The binder covers a long stretch of an SseB N-terminal domain-containing protein from Gammaproteobacteria, taking in exposed strand edges, neighbouring loops and several hydrophobic patches. All structures and binding effects described here are computed, not measured.

Target sequence: MSEAFIPQNDLERHLIAAQEGEVPPESFIEVLMGSEVFMPVYEKHKIGGLQMQQTAQPLKLQSEEGEETLVLFTSPERAKAFVKDFPGYGGGLVAEFSWILEKLGVGFAITLNPGLPFGMDFEAQDLAQIAAMPRPN

Starting minibinder, 73 residues: GYRFNEHGPPRADDGRYRAIPSEPFDLGIPEEELARASLEPLRKTEDIEIYRAPLLDGRSILLVDFPDLRRSQ

Folding the sequences together gives this model.
């Protein structure tokens, strides 16, 4: 039986606090918009990570109902157990969540930290609203 | 709204999520950075490698590789 999910960065500390009811979920969303996350990316074969791609092909999952969901993690180390089941996704990139929304646009769901005790799922409609919010930065 | 994970992955053992082809997007890394292979690792261990890559817009991202997963392919 797994023990505690020990937070390893400020984003994870806020996620835990929000999920445990110590802060509103909206407070976590504001932190997330300015935080870096890990996005698994497909790669057929790799020579030093950098030389393989000027483009990225993010890991998206499709449910039985056909909904597409982008997979993100609060750090690369959190993704490793999950991506073992997806050949070709043995790497990715770390970038600000807001940058990812800027590059990918909206129209799909996001799952943050799937398979982990602390995480959050976003519907496509939620992301459209979040992407339209004014940013402090 | 928002939904927290409280009991494991959405796909933990009921339907099957499958990876689907996603649209590739351009990272915006300058060609000379890719061509030189000049990026210095920020971290390089047996189970993770991390490199910093500059973007054309002045921001940067980290490129991450899991070498031990690569060996299992």
């Amino acid at each position: 039986m797994s023990e505690a999910f020990i937070p390893q960065n400020d984003l994870e500390r806020h996620l835990i606090a929000a999920q445990e009811g110590e802060v509103p979920p909206e407070s976590f969303i504001e932190v997330l918009m300015g935080s870096e996350v890990f996005m698994p990316v497909y790669e057929k074969h790799k020579i030093g990570g950098l030389q393989m791609q000027q483009t990225a092909q993010p890991l998206k999952l499709q449910s039985e109902e056909g909904e597409e969901t982008l997979v993100l993690f609060t750090s690369p180390e959190r993704a490793k157990a999950f991506v073992k089941d997806f050949p070709g996704y043995g790497g990715g990139l770390v970038a600000e969540f807001s940058w990812i929304l800027e590059k990918l646009g909206v129209g799909f769901a996001i799952t943050l930290n799937p398979g982990l005790p602390f995480g959050m799922d976003f519907e496509a409609q939620d992301l459209a609203q979040i992407a339209a919010m004014p940013r402090p930065n | 709204g928002y939904r927290f994970n409280e009991h494991g992955p959405p796909r933990a053992d009921d339907g099957r999520y499958r990876a689907i082809p996603s649209e590739p997007f351009d990272l915006g890394i300058p060609e000379e950075e890719l061509a030189r292979a000049s990026l210095e690792p920020l971290r390089k261990t047996e189970d993770i490698e991390i490199y910093r890559a500059p973007l054309l817009d002045g921001r940067s991202i980290l490129l991450v590789d899991f070498p031990d997963l690569r060996r299992s392919q």

Each trial alters the parent sequence, meaning the best design so far, and its changes are discarded unless stated otherwise.

Trial 1 is Y2M+R11E+R59L+L63Y. Binder Tyr2 lies on the target patch around Phe122, Arg11 grazes target Phe82, Arg59 pairs with target Glu102, and Leu63 touches target Leu50. Upon these changes, the complex is predicted to form less readily. Met2 keeps most of its patch and Tyr63 moves to target Leu93, but Leu59 cannot form the salt bridge, a plausible cost.

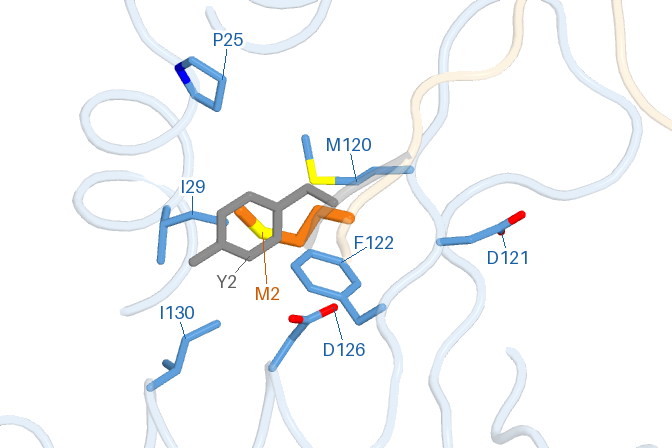
Y2M is shown near target Ile29, Met120 and Phe122, with the old side chain gray, the new one orange and target residues blue. Each close-up shows one of several predicted models, with close polar atoms joined by dashes; the text counts only contacts that most of the models share.

Trial 2 is S22K+E31R+V64L+Q73N. Binder Ser22 hydrogen-bonds to target Gln57 and Pro58, Val64 rests on target Phe38 and Pro76, and Glu31 and Gln73 make glancing contacts. The prediction flags a possible affinity loss. Lys22 gives up both bonds and brings positive charge beside target Lys60, while Leu64 trades target Phe38 for Val94. Repulsion and poorer fit may both contribute.

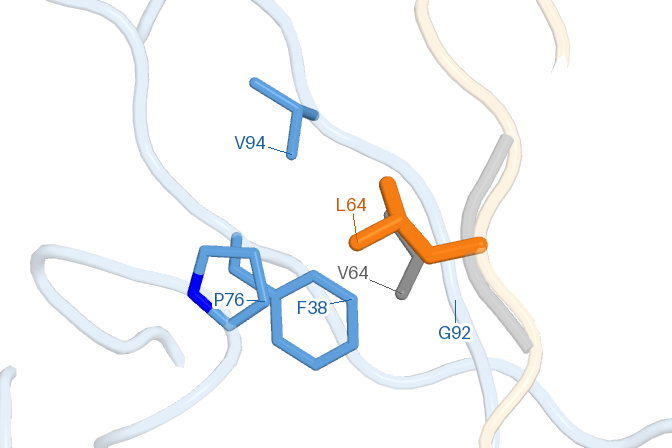
V64L is shown with target Phe38, Pro76, Gly92 and Val94.

Trial 3 is P10E+P21H+I61F. Binder Pro10 contacts target Pro114, Pro21 skims target Gln57, and Ile61 lies against target Ala95 and Trp99. Predicted binding strength seems lower than for the parent sequence. Glu10 approaches the like charge of target Glu65, and Phe61 leaves target Trp99 for Leu93, suggesting that a rigid ring fits this site poorly.

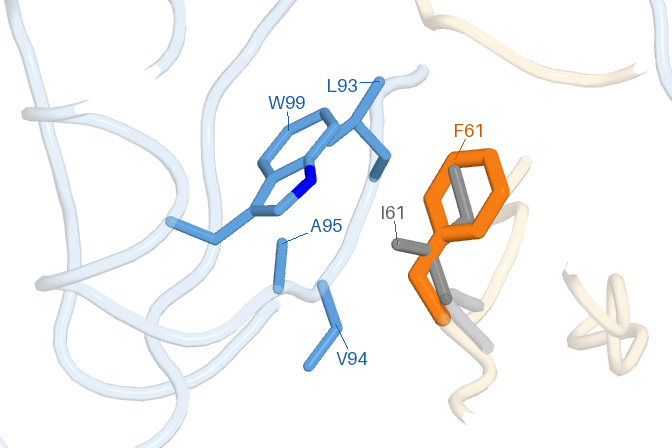
I61F is shown with target Leu93, Ala95 and Trp99.

Trial 4 is Y2P+A19P+L27P. Binder Tyr2 occupies the target's Phe122 patch, Ala19 touches target Phe86, and Leu27 follows target Gln54 to Ala56, with a backbone bond to Gln54. Following these changes, modelled binding is enhanced, and the variant becomes the parent sequence. Pro2 and Pro19 keep similar partners, while Pro27 loses the bond and settles on target Trp99. Proline restricts backbone motion and may lower the cost of ordering an extended chain, although no single change is isolated.

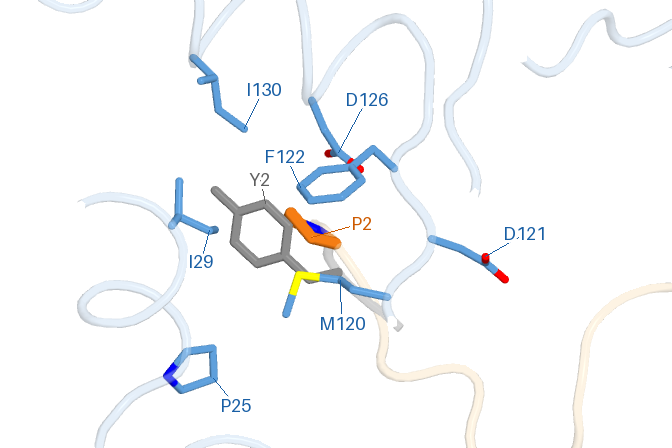
Y2P is shown with target Ile29, Met120, Phe122 and Asp126.

Trial 5 is P24N+I29V+L62F. Binder Pro24 rests on target Gln57, Ile29 brushes target Gln54, and Leu62 meets target Val94 through both backbone and side chain. The variant's computed binding is judged worse than the parent's. Asn24 shifts to target Thr55, while Val29 and Phe62 keep their partners. The contacts explain little, though losing proline may loosen the loop.

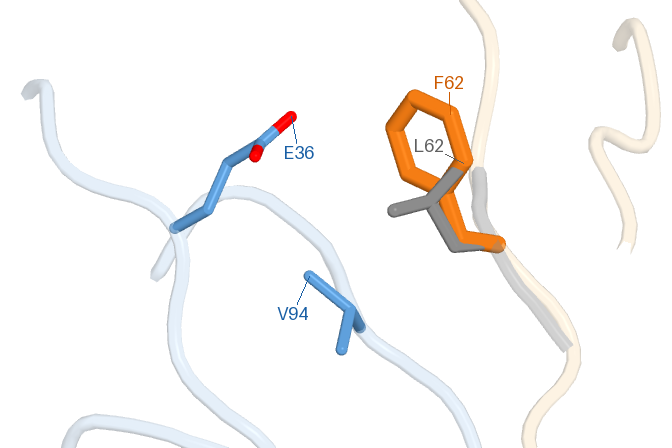
L62F is shown with target Glu36 and Val94.

Trial 6 is P2Y+P10G+P27L. Binder Pro2 sits on the target's Phe122 patch, Pro10 lightly touches target Pro114, and Pro27 lies on target Trp99. The prediction is flagged as probably indistinguishable from the parent. Tyr2 hydrogen-bonds to target Glu26, and Leu27 recovers the backbone bond to target Gln54. These contacts may offset lost rigidity, so none of the three prolines appears indispensable.

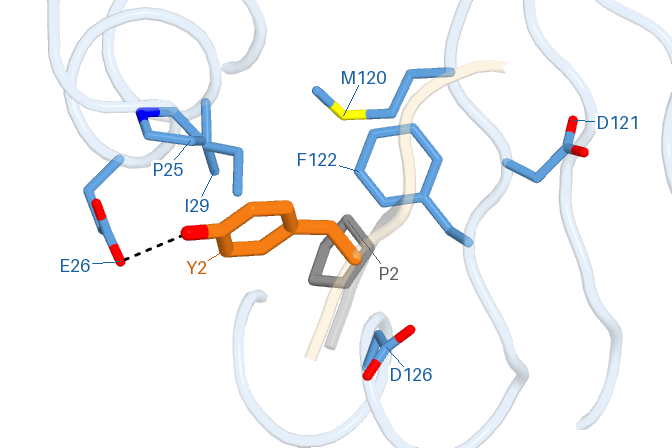
P2Y is shown with target Pro25, Glu26, Ile29 and Phe122.

Trial 7, P2Y+P9D+P27L, repeats both reversions and replaces binder Pro9, which lies against target Pro114. Upon these changes, the modelled complex forms less readily. Leu27 again bonds to target Gln54, and Asp9 sits by target Gly115. Since the reversions are tolerated in trial 6, suspicion falls on Asp9, a charge with no evident partner.

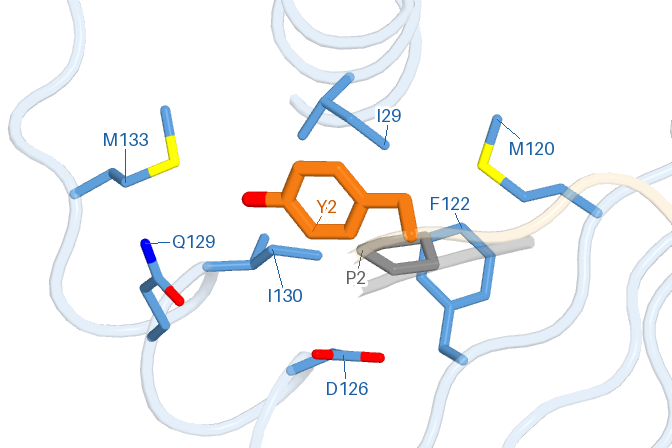
P2Y is shown with target Ile29, Phe122, Asp126 and Ile130.

Trial 8 is P30W+E31I+V64M. Binder Pro30 and Glu31 only graze target Gln54, while Val64 contacts target Phe38 and Pro76. A possible loss of predicted affinity is flagged. Trp30 reaches target Gln54 and Thr55, Ile31 reaches target Trp99, and Met64 adds target Val94. However, binder Arg16 and Ser22 lose hydrogen bonds to target Glu64 and Gln57, so the new packing may displace the chain elsewhere.

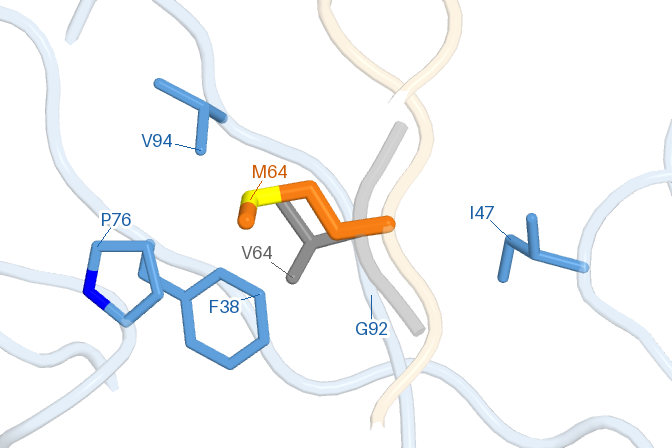
V64M is shown with target Phe38, Pro76 and Val94.

Trial 9 is P10V+A12Y+E49W. Binder Pro10 skims target Pro114, Ala12 touches target Asp85 and Phe86, and Glu49 has no stable partner. Computed binding strength seems level with the parent. Tyr12 nestles among target Leu61, Phe82, Thr111 and Pro114, while Val10 and Trp49 make little or no contact. Binder Asn5 loses contact with target Met120 and Asp121, perhaps cancelling any benefit.

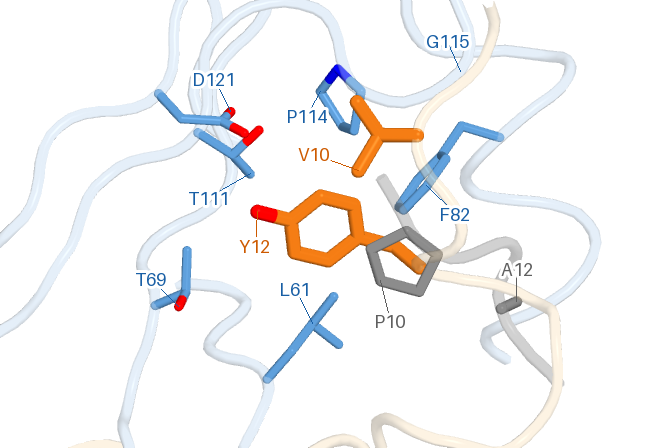
A12Y+P10V is shown near target Leu61, Phe82 and Pro114, with the old binder laid onto the new pose.

Trial 10 is N5T+E33Y+L34R+A35N. Binder Asn5 hydrogen-bonds to target Leu112, Gly119 and Asp121, Leu34 touches target Met52, and Glu33 and Ala35 lack steady contacts. Following these changes, predicted binding is enhanced, and all four enter the parent sequence. Thr5 retains the backbone bond to target Gly119, and Asn35 touches target Leu50. Binder Arg34 and Arg36 pair backbones with target Met52 and Leu50, and Arg36 forms a salt bridge with target Glu43. Securing this target loop plausibly explains the gain, though the changes are not tested separately.

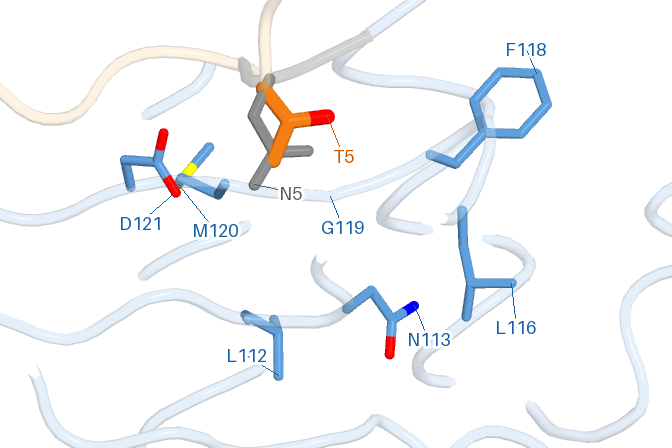
N5T is shown with target Leu112, Gly119, Met120 and Asp121.

Trial 11 is R18F+S22A+L55F+V64I. The side chains of binder Arg18 and Ser22 hydrogen-bond to target Gln62 and Pro58, Leu55 touches target Trp99, and Val64 meets target Phe38 and Pro76. Modelled binding is judged far worse than the parent's. Phe18 and Ala22 keep their backbone bonds but lose those of the side chains, and binder Arg36 loses its salt bridge. As Phe55 and Ile64 retain their partners, the polar losses are a likely cause, possibly with crowding at position 64.

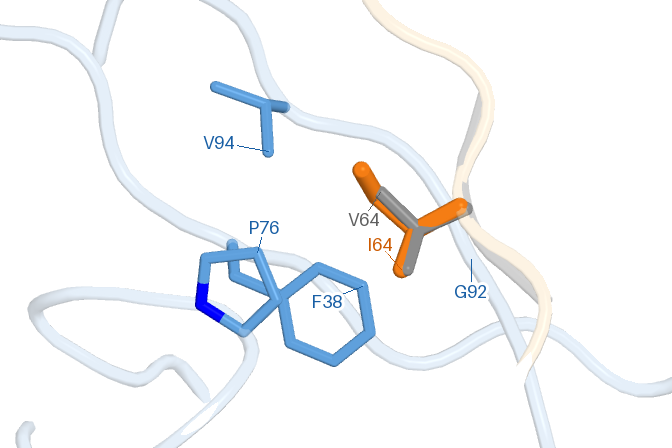
V64I is shown with target Phe38, Pro76, Gly92 and Val94.

Trial 12 is P27W+R34N+R43Y+L69K. Binder Pro27 contacts target Trp99, Arg34 lies along target Met52 and Gln54, Arg43 pairs with target Glu77, and Leu69 leans on target Lys80 and Lys84. The prediction flags this variant as probably much looser than the parent. Trp27 spreads over the target's Gln54 loop, but Asn34 keeps only its backbone bond, and Tyr43 and Lys69 disengage. The lost salt bridge and packing probably outweigh the additions, and the target lysines may repel Lys69.

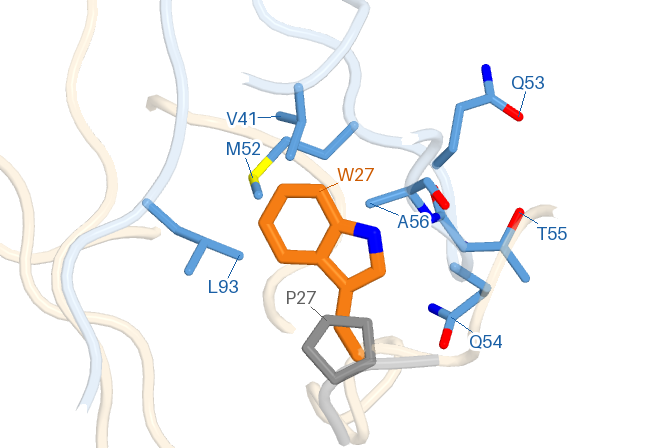
P27W is shown with target Met52, Gln54, Thr55 and Ala56.

Trial 13 is G1A+P2A+P21A. Binder Gly1 and Pro21 brush target Asp126 and Gln57, and Pro2 covers the target's Phe122 patch. Upon these changes, the complex is expected to form about as readily. Ala1 bonds through its backbone to target Asp126, Ala2 keeps target Met120 and Phe122, and Ala21 stays peripheral. These positions apparently demand little of their side chains.

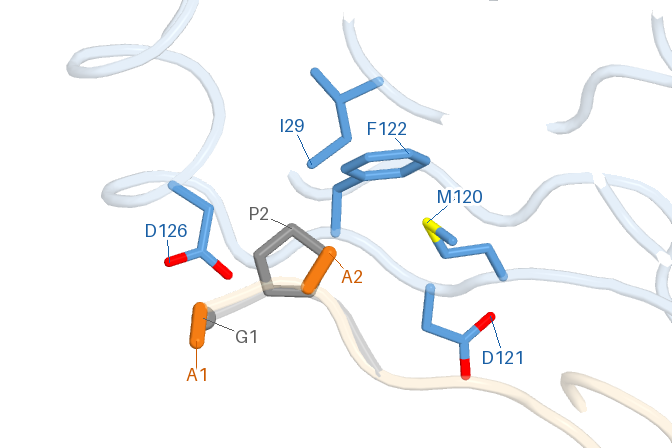
P2A+G1A is shown with target Met120, Phe122 and Asp126.

Trial 14 is P9K+F25L+P27L. Binder Pro9 touches target Gly115, Phe25 fills a target pocket of Met39, Ala56, Pro58, Trp99, Lys103 and Leu104, and Pro27 adjoins target Trp99. The calculation flags a possible affinity loss. Lys9 detaches, and Leu25 packs against only the Trp99, Lys103 and Leu104 side. Leu27 bonds to target Gln54, while binder Arg34 releases target Met52. An underfilled pocket is one likely contributor.

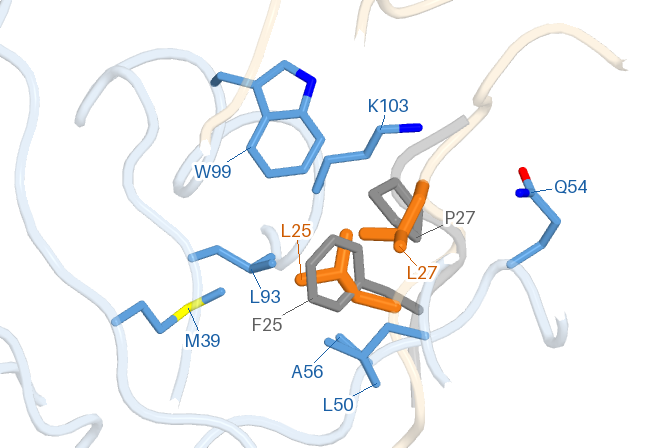
F25L+P27L is shown with target Met39, Gln54, Ala56 and Trp99.

Trial 15 is G1Y+A12M+G15N+I61M. Binder Gly1 and Gly15 hardly reach the target, Ala12 touches target Asp85, and Ile61 spans target Leu93, Ala95 and Trp99. Predicted binding strength seems lower than for the parent. Tyr1 gains target Glu26 and Met12 enters the target's Phe82 patch, but Met61 loses target Ala95. A branched side chain may fit position 61 better, or the binder loop may need the flexibility of Gly15.

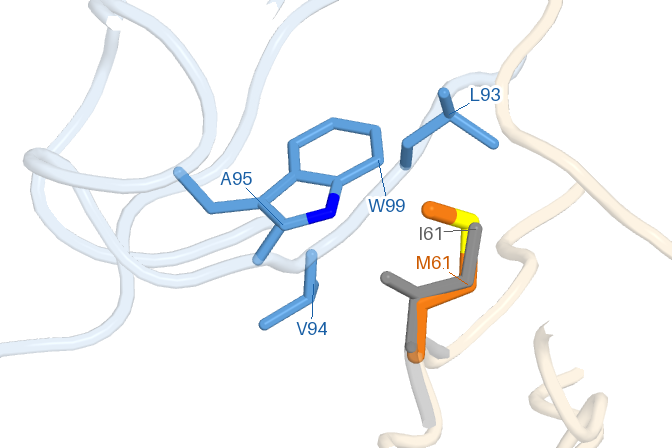
I61M is shown with target Leu93, Ala95 and Trp99.

Trial 16 is T5W+R36F+I61F+L62V. Binder Thr5 and Leu62 pair backbones with target Gly119 and Val94, Arg36 bonds to target Glu43 and Gly49, and Ile61 lies between target Leu93 and Trp99. Following these changes, computed binding is greatly reduced. Trp5 gains packing but loses its backbone bond, Phe36 forfeits both polar side-chain links, and Phe61 leaves target Leu93. Val62 keeps its contacts, so the other three changes seem likelier causes.

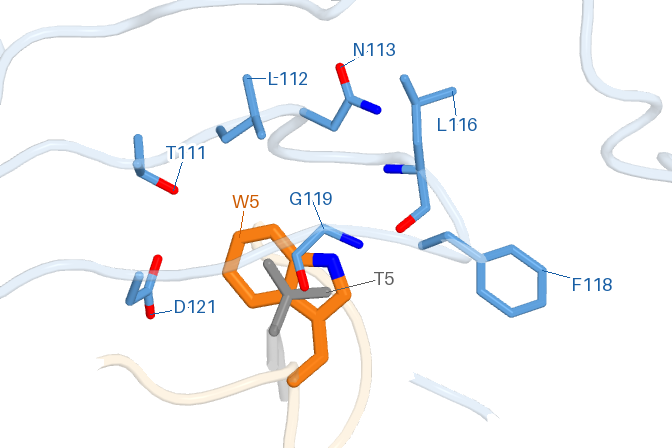
T5W is shown with target Phe118, Gly119 and Asp121.

Trial 17 is R11E+P24L+L39I. Binder Arg11 forms a salt bridge with target Asp85, Pro24 skims target Thr55 to Gln57, and Leu39 touches target Met52. The variant's predicted binding is judged worse. Leu24 packs more closely, but Glu11 and Ile39 lose their partners, and binder Ser22 and Asp26 each lose a hydrogen bond. Charge reversal and a disturbed loop may both matter.

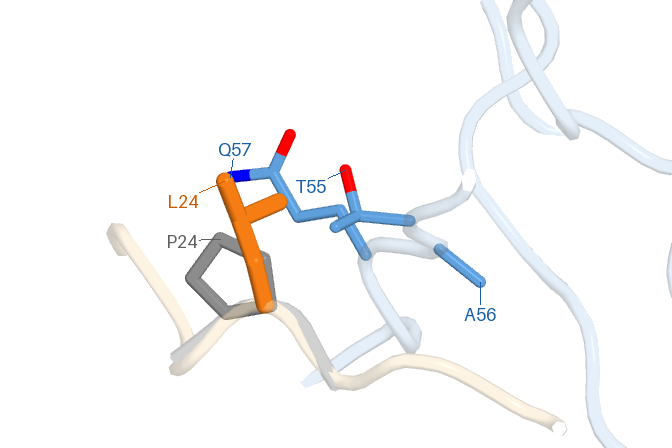
P24L is shown with target Thr55, Ala56 and Gln57.

Trial 18 is P2K+A12L+Y17A+P19F. Binder Pro2 covers the target's Phe122 patch, Ala12 touches target Asp85, Tyr17 lies on target Leu61 and Ser63, and Pro19 meets target Phe86. Modelled binding is flagged as probably indistinguishable from the parent's. Lys2 largely withdraws, and binder Arg3 and Phe4 lose contacts. Leu12 reaches target Phe82 and Phe19 adds target Leu59 and Tyr89, which may compensate.

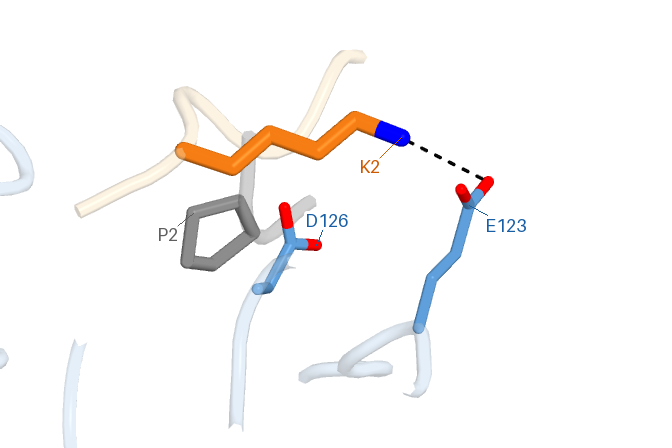
P2K is shown near target Glu123 and Asp126, with the old binder laid onto the new pose.

The best design overall comes from trial 10 and carries Y2P+N5T+A19P+L27P+E33Y+L34R+A35N. It is predicted to bind far better than the starting design, and its interface is modelled with confidence.

Final sequence: GPRFTEHGPPRADDGRYRPIPSEPFDPGIPEEYRNRASLEPLRKTEDIEIYRAPLLDGRSILLVDFPDLRRSQ

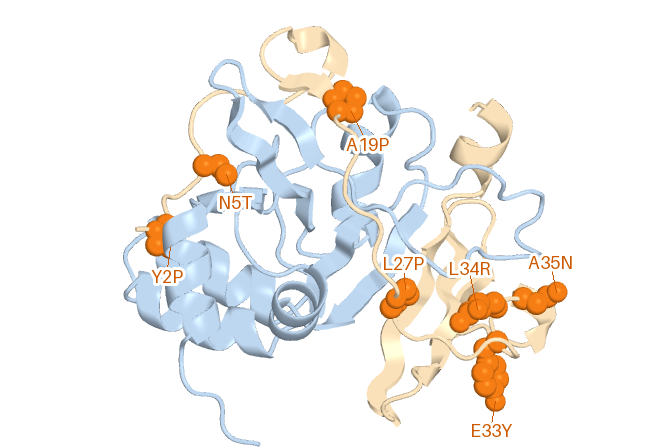
The whole final complex is shown with the target pale blue, the binder pale orange and side chains differing from the start as orange spheres.

The predictions favor an extended binder that pairs its backbone with the target's: binder positions 3 and 5 with target Asp121 and Gly119, 16 to 20 with target Glu64 to Lys60, 34 and 36 with target Met52 and Leu50, and 62 to 66 with target Val94 to Gly90.

Side-chain preferences are inferred from grouped changes. The favored binder has an aromatic Phe25 in the pocket beside target Trp99, branched Ile61, compact Val64 and nonpolar Leu69. Its Phe4 and Phe66 also pack broadly but are never varied. It keeps the Ser22 hydroxyl, Arg18 at target Gln62, and arginines 11, 36, 43 and 59 opposite target Asp85, Glu43, Glu77 and Glu102. Binder positions 2 and 12 appear permissive. The predictions disfavor enlarging binder Val64, replacing Ile61 with phenylalanine or methionine, charging position 9, placing like charges together, and adding bulk at the expense of existing hydrogen bonds.